Recognition of a TIL domain-containing protein by a helical minibinder

A site made mostly of loops poses a chemical problem: a binder must cover scattered aromatic and aliphatic side chains while accommodating the charges and exposed backbone between them. Here the site belongs to a TIL domain-containing protein from Obtectomera, and the binder has 94 residues. The structures are predictions, and every verdict on binding is computed from them, not measured.

Target sequence: MGQLFITLLVVFFLKSSLGSQPCGVNEYLESCAKDCLYDNCPKNAQDDSVSCASPKECVSACKCIFNHRRADNGTCIQTTSCPPFDCPANEVFDPCPSFCPGEDCKSATPHGLCPFPMLLVVYCTPSCRCPRGHWRKNGVCVPYEECGI

Starting binder: GDAYREYVQALLEHIVKLARQPFTKKEFEEAMERFFDKNPEMRPFVGLDGKFLPEIPKASAALLLRAMKSFIRTFKDAATDQPAKQVFALLEAQ

Predicted complex (target, then binder):
């Protein structure tokens, strides 16, 4: 136990002297880092209206690269690897929900597939979604047949 | 139904949500104002915070496509960090 503490402290001091890359794996140095809810793995479903907060002073920091989030242990991991959070009954955790098809009954199709091209650039927002074959009617996931379409 | 119009709307909404990652509230709203200066016909459909307003189903697919291209360019020009610039450049190329 004591050897591990000493080893970690030595590694910490040595890291500051290397000089080639100040940030860890899957990180980049941002010269004026913003505080963003999306920097971290989410603990619950999040409102899509929230933007980054500007810091009072411009300070450099290491941020996760695109479509990576900071885990509780401080490392940047792929967003799809973030731990799932609890979802309401009749919903399932989806680490990277597609934008197409839409989730409501208005968007429902018998096959549940997007009939149009998808983006090559993927950004993941972990969410609670209706299970396959279900669509939201008045906020509640229902089978395709109950959508009234 | 207008399945293509719904797809274009969902695509635009996805791009708008993606855009909030690299910007503060102030930066996002300033870029939205520049977007509205170039696309005044979009003002009834999208708020300064990027949320779609109830009237959005009245926007045609053609309008939404033009707005999407203008949005990507506007936010690419507003981006100040390299990851944001790269994401918007990739979106613009698609």
């Amino acid at each position: 136990m004591g050897q591990l503490f000493i080893t970690l402290l030595v590694v910490f001091f040595l890291k500051s002297s290397l000089g080639s890359q100040p940030c860890g794996v899957n990180e980049y140095l941002e010269s004026c880092a913003k505080d963003c809810l999306y920097d971290n793995c989410p603990k619950n479903a999040q409102d899509d209206s929230v933007s980054c907060a500007s810091p009072k002073e411009c300070v450099s920091a290491c941020k996760c690269i695109f479509n990576h989030r900071r885990a509780d242990n401080g490392t940047c991991i792929q967003t799809t690897s973030c731990p799932p959070f609890d979802c309401p009954a009749n919903e399932v955790f989806d680490p990277c929900p597609s934008f197409c098809p839409g989730e409501d009954c208005k968007s429902a199709t018998p096959h549940g597939l997007c009939p149009f091209p998808m983006l090559l650039v993927v950004y993941c927002t972990p969410s609670c979604r209706c299970p396959r074959g279900h669509w939201r009617k008045n906020g509640v996931c229902v089978p395709y047949e109950e959508c009234g379409i | 139904g207008d399945a293509y119009r719904e797809y274009v709307q969902a695509l635009l909404e996805h791009i708008v949500k993606l855009a909030r990652q690299p910007f503060t509230k102030k930066e996002f709203e300033e870029a939205m104002e520049r977007f509205f200066d170039k696309n005044p016909e979009m003002r009834p459909f999208v708020g300064l915070d990027g949320k779609f307003l109830p009237e959005i189903p009245k926007a045609s697919a053609a309008l939404l496509l033009r707005a999407m291209k203008s949005f990507i360019r506007t936010f690419k020009d507003a981006a100040t960090d390299q990851p944001a610039k790269q994401v918007f450049a990739l979106l613009e190329a698609q």

At the start, the binder's helix 1 runs from target Phe116, past Phe99 and Leu119, to Tyr123 and Asp48. The following loop lies against target Cys52 to Ser54, helix 2 forms a salt bridge with target Lys34, and helix 5 meets target Tyr28, Phe66 and Leu119 to Val121. Each variant is made from the incumbent, the best design so far, and compared with it. All substitutions are in the binder.

1. Lys25→Asn in helix 2 and Gln94→Val at the C-terminus leave computed binding about the same. Lys25 grazes target Cys52, whereas asparagine hydrogen-bonds to target Ser51. The shorter valine keeps target Leu119 but gives up Leu120, and binder Leu90 leaves target Val121. Gains and losses may cancel, and neither substitution is kept.

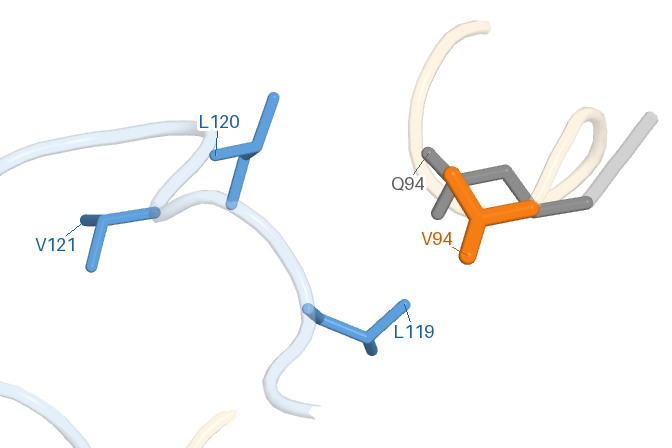
Gln94→Val beside target Leu119, Leu120 and Val121, with the old side chain gray, the new one orange and target residues blue. Throughout, dashed lines are the polar contacts of just the one model drawn; the text goes by what most predictions agree on, which may be fewer bonds.

2. Val87→Leu, in helix 5, comes out ahead in the prediction. Valine rests on target Phe66; leucine, one carbon longer, also reaches target Tyr123. Binder Gln86 and Leu90 join the packing around Phe66, and binder Ala10 meets target Phe99. Fuller coverage of these aromatic rings probably explains the gain. This variant becomes the incumbent.

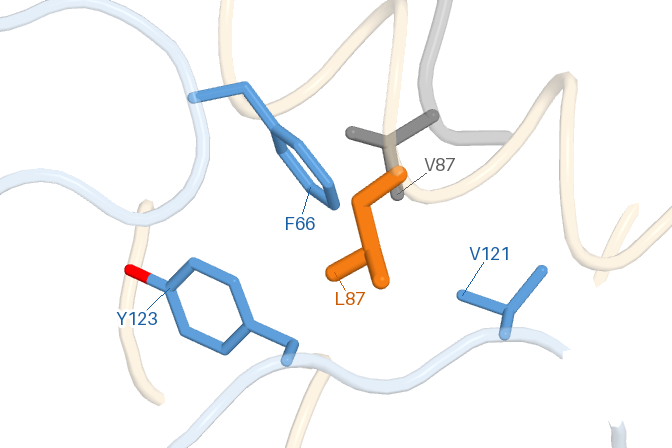
Val87→Leu with target Phe66, Val121 and Tyr123.

3. With Ala3→Thr, early in helix 1, the prediction holds level. Threonine packs against target Phe116, which alanine only brushes, while binder Arg20 loses its salt bridge to target Asp48. Contact so near the chain end may be too exposed to add much. Alanine stays.

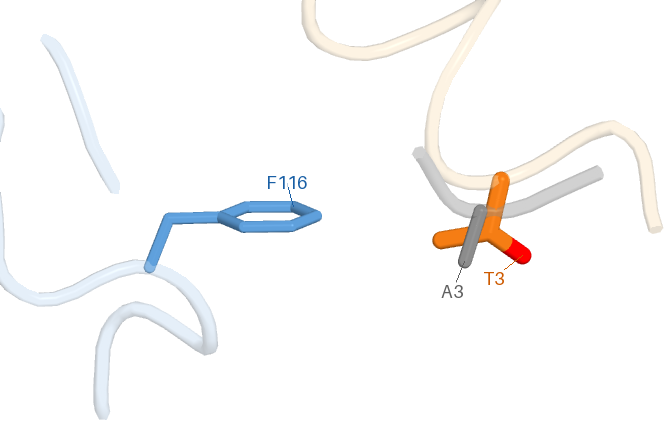
Ala3→Thr beside target Phe116.

4. Leu18→Phe, in helix 1, sends computed binding down. Both side chains lie against target Tyr123. Binder Asp81 gains a salt bridge to target Lys63, and binder Arg20 loses its own to target Asp48. These contacts do not clearly explain the drop, though a rigid ring may fit less well than leucine, which is retained.

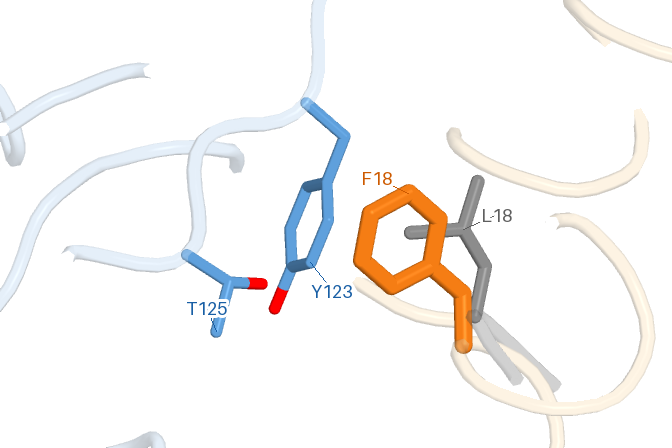
Leu18→Phe with target Tyr123 and Thr125.

5. Leu18→Pro and Arg20→Gly, both in helix 1, together come out behind in the prediction. Proline still touches target Tyr123, but glycine forfeits arginine's salt bridge and hydrogen bond to target Asp48. Proline lacks an amide hydrogen and glycine is very flexible, so either could also unsettle the helix. Their effects cannot be separated, and both are dropped.

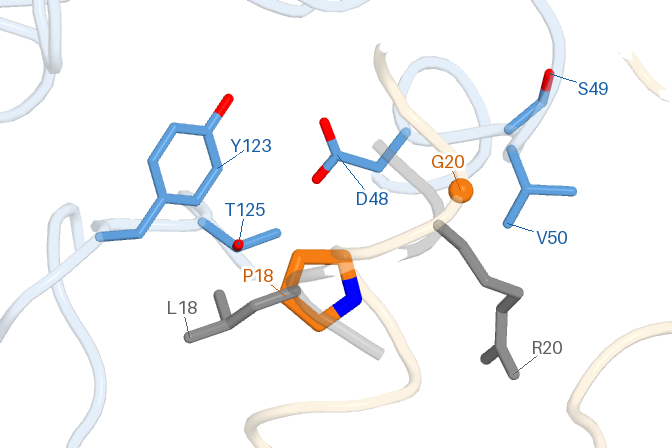
Leu18→Pro and Arg20→Gly with target Asp48, Ser49, Val50, Tyr123 and Thr125.

6. Ala3→Gln, in helix 1, makes no appreciable difference to computed binding. Like threonine, glutamine improves on alanine's glancing contact with target Phe116, and binder Arg20 again loses its salt bridge. The position appears tolerant, and the incumbent stands.

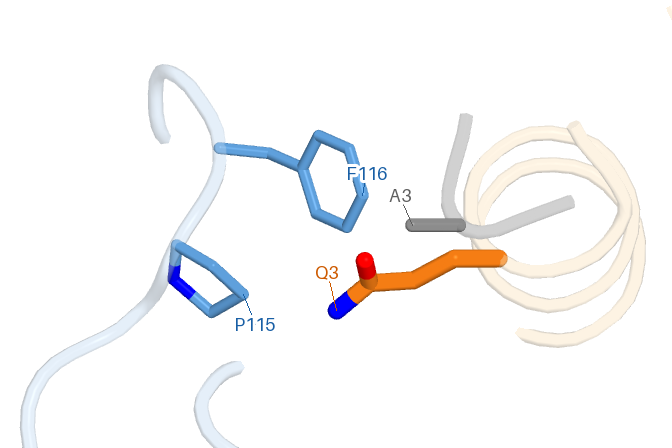
Ala3→Gln beside target Pro115 and Phe116.

7. Thr80→Ser, in the loop before helix 5, roughly ties with the incumbent in the prediction. Threonine's hydrogen bond to target Lys34 fades to a faint contact, and binder Tyr7 loses its hydrogen bond to the backbone of target Pro117. Neither bond seems essential. Threonine remains.

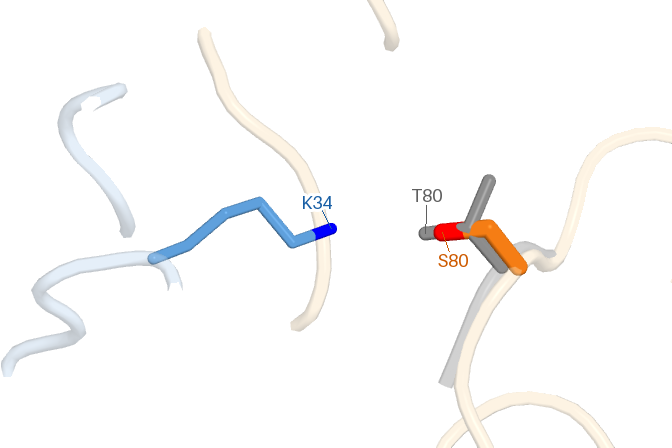
Thr80→Ser beside target Lys34.

8. After Arg20→Lys in helix 1, computed binding is essentially unchanged. Arginine engages both the carboxylate and the backbone of target Asp48, whereas lysine, despite its like charge, merely skims target Asp48 to Ser51. The salt bridge therefore seems to contribute little, perhaps because water competes for it. Lysine is not adopted.

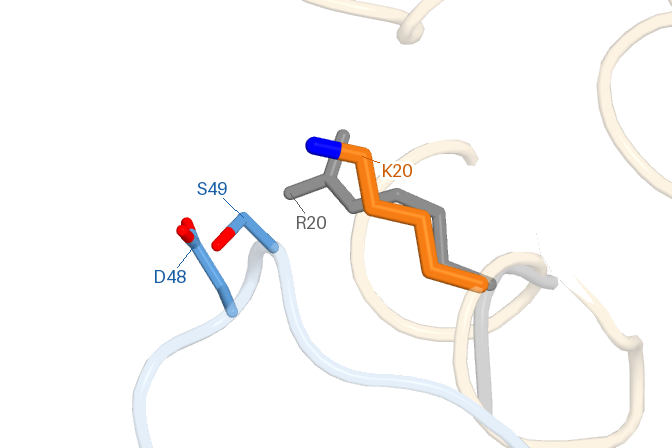
Arg20→Lys with target Asp48 and Ser49.

9. Tyr7→Arg, in helix 1, comes out about even in the prediction. Tyrosine contacts target Phe99 and Phe116 and hydrogen-bonds to the Pro117 backbone. Arginine lies along target Pro115 and Phe116, and binder Val8 also meets Phe116. This new packing may compensate for reduced coverage of Phe99. The incumbent keeps tyrosine.

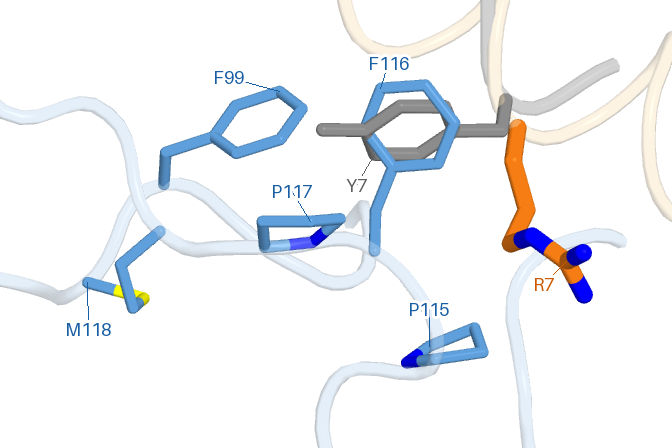
Tyr7→Arg with target Phe99, Pro115, Phe116 and Pro117.

10. With Gln21→Tyr in helix 1 and Asp81→Tyr in the loop before helix 5, computed binding goes down sharply. Tyr21 preserves glutamine's packing against target Tyr38 but not its hydrogen bond to Thr125. Tyr81, like aspartate, hardly engages the target. Elsewhere, binder Leu11, Arg20 and Thr24 lose interactions with target Leu119, Asp48 and Ala53, respectively. Such scattered losses suggest that added bulk shifts the binder, though either ring could be responsible. Neither is kept.

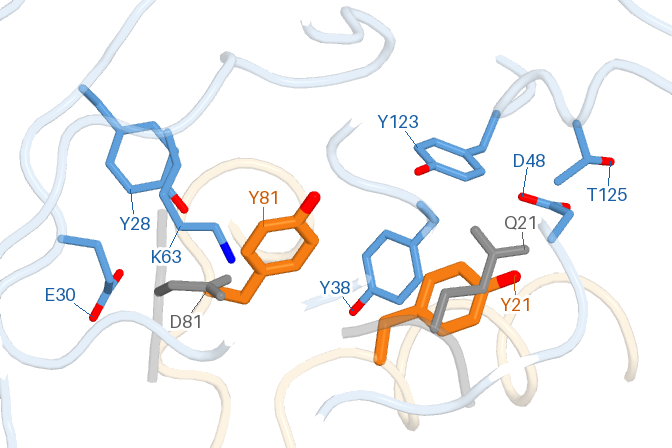
Gln21→Tyr and Asp81→Tyr with target Tyr28, Tyr38, Asp48, Tyr123 and Thr125.

11. Pro22→Asp at the end of helix 1 and Thr24→Phe in the next loop put the variant behind in the prediction. Residue 22 keeps its backbone hydrogen bond to target Lys34, and phenylalanine trades target Ala53 for Cys32 and Pro55. The main-chain hydrogen bond between binder Phe23 and target Cys52 disappears, as does binder Arg20's salt bridge. One or both substitutions may disturb the pairing of the loops, and both are discarded.

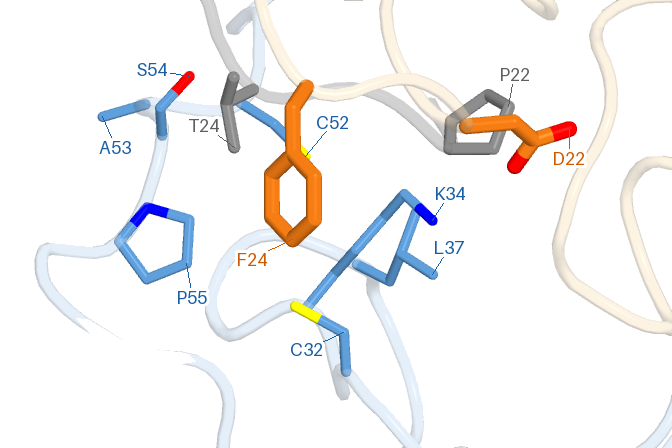
Pro22→Asp and Thr24→Phe with target Cys32, Lys34 and Cys52 to Pro55.

12. Leu11→Tyr, in helix 1, sends computed binding up. Both residues sit against target Phe99 and Leu119, and binder Gln94 loses a hydrogen bond to the backbone of target Leu120, so no new partner explains the gain. The broad ring may simply cover the same hydrophobic patch more completely. Tyr11 joins Leu87 in the incumbent.

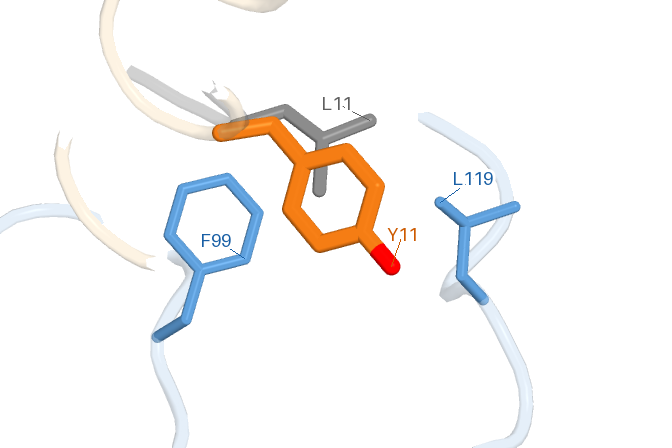
Leu11→Tyr with target Phe99 and Leu119.

13. Phe23→Ser, in the loop after helix 1, leaves the prediction much as it is. The main-chain hydrogen bond to target Cys52 survives, consistent with an interaction that needs no aromatic side chain. Binder Gln21 loses its hydrogen bond to target Tyr123 without evident cost. Phenylalanine stays.

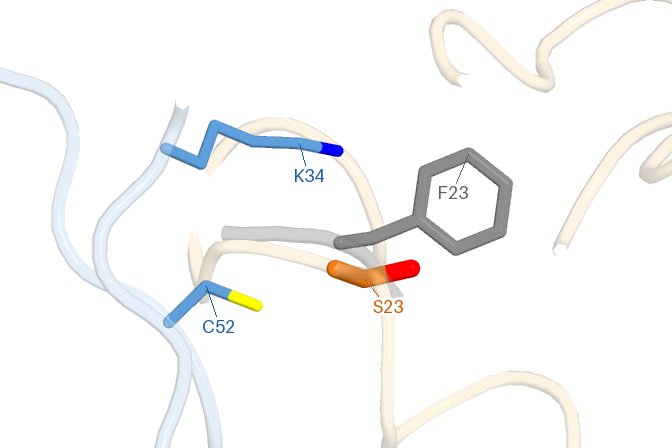
Phe23→Ser with target Lys34 and Cys52.

14. Arg20→Val in helix 1 and Phe28→Asp in helix 2 come out far behind in the prediction. In the incumbent, arginine rests on target Asp48 and Val50, and phenylalanine on Val50. The variant cannot be placed reliably, so its contacts are unknown. A carboxylate in a hydrophobic position could disrupt the interface or the fold, and valine suits helices poorly, but neither cause is isolated. The incumbent stands.

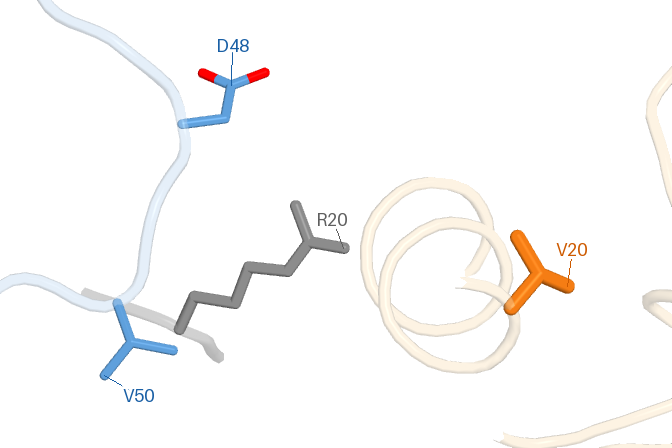
Arg20→Val, overlaid on the incumbent's pose, with target Asp48 and Val50.

15. With Pro22→Met at the end of helix 1 and Asp81→Ser before helix 5, computed binding goes up. Methionine preserves the backbone hydrogen bond to target Lys34 and adds packing against target Tyr38 and Tyr123. Serine, like aspartate, makes only marginal contacts. Binder Arg20 gains a backbone hydrogen bond to target Ser51 and binder Gln82 meets target Ile65, while binder Gln21 loses hydrogen bonds to target Tyr123 and Thr125, and binder Leu87 leaves Tyr123. A flexible thioether against aromatic rings is a plausible benefit, but removing the charge at 81 may also matter. Both substitutions are carried forward.

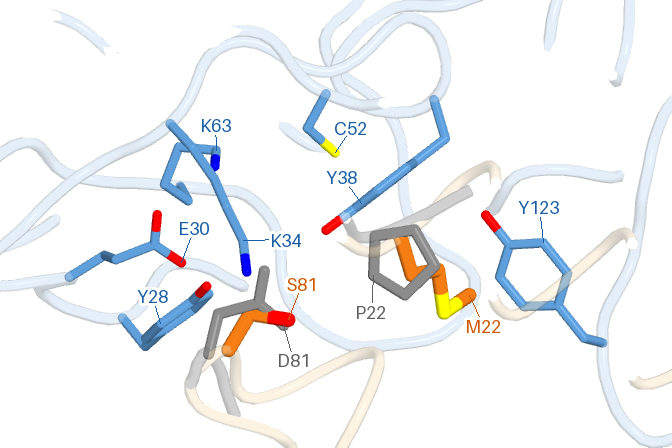
Pro22→Met and Asp81→Ser with target Tyr28, Glu30, Lys34, Tyr38 and Tyr123.

16. Ala10→Lys, in helix 1, keeps computed binding about level. Lysine maintains alanine's contact with target Phe99 and adds a salt bridge to target Asp104. The attraction may only repay the cost of desolvating the charges. Alanine is retained.

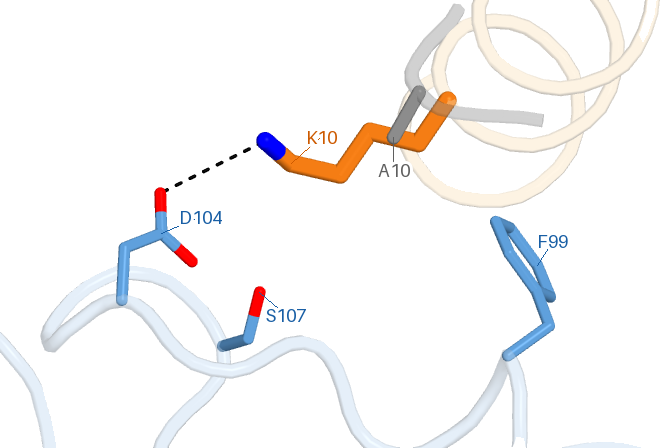
Ala10→Lys with target Phe99, Asp104 and Ser107.

The best design overall is variant 15, which carries Leu11→Tyr, Pro22→Met, Asp81→Ser and Val87→Leu. It comes out far ahead of the start in the prediction, and its interface is modelled with confidence.

Final binder: GDAYREYVQAYLEHIVKLARQMFTKKEFEEAMERFFDKNPEMRPFVGLDGKFLPEIPKASAALLLRAMKSFIRTFKDAATSQPAKQLFALLEAQ

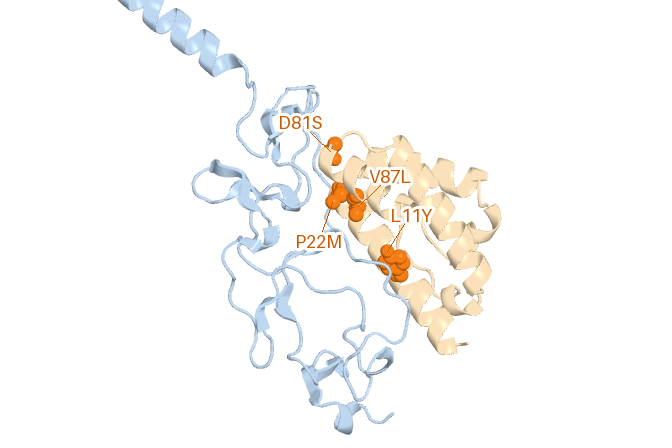
The final complex, with the target pale blue, the binder pale orange and side chains that differ from the start as orange spheres.

For this target, the predictions favor well-fitted packing against its aromatic residues. On the binder, that means tyrosine at 11 for target Phe99 and Leu119, leucine at 18 for target Tyr123, and leucine at 87, flanked by Pro83, Gln86 and Leu90, for target Phe66. Methionine at 22, against target Tyr38 and Tyr123, is favored in combination with a small, neutral serine at 81. The binder's backbone at 22 and 23 hydrogen-bonds to target Lys34 and Cys52, an arrangement that appears worth preserving.

Binder positions 3, 7, 10, 23 and 80 tolerate the replacements tried, and salt bridges to target Asp48 or Asp104 make little predicted difference. The predictions disfavor phenylalanine at 18 and several pairs whose members are not tested separately: proline at 18 with glycine at 20, aspartate at 22 with phenylalanine at 24 and, most strongly, tyrosines at both 21 and 81, or valine at 20 with aspartate at 28.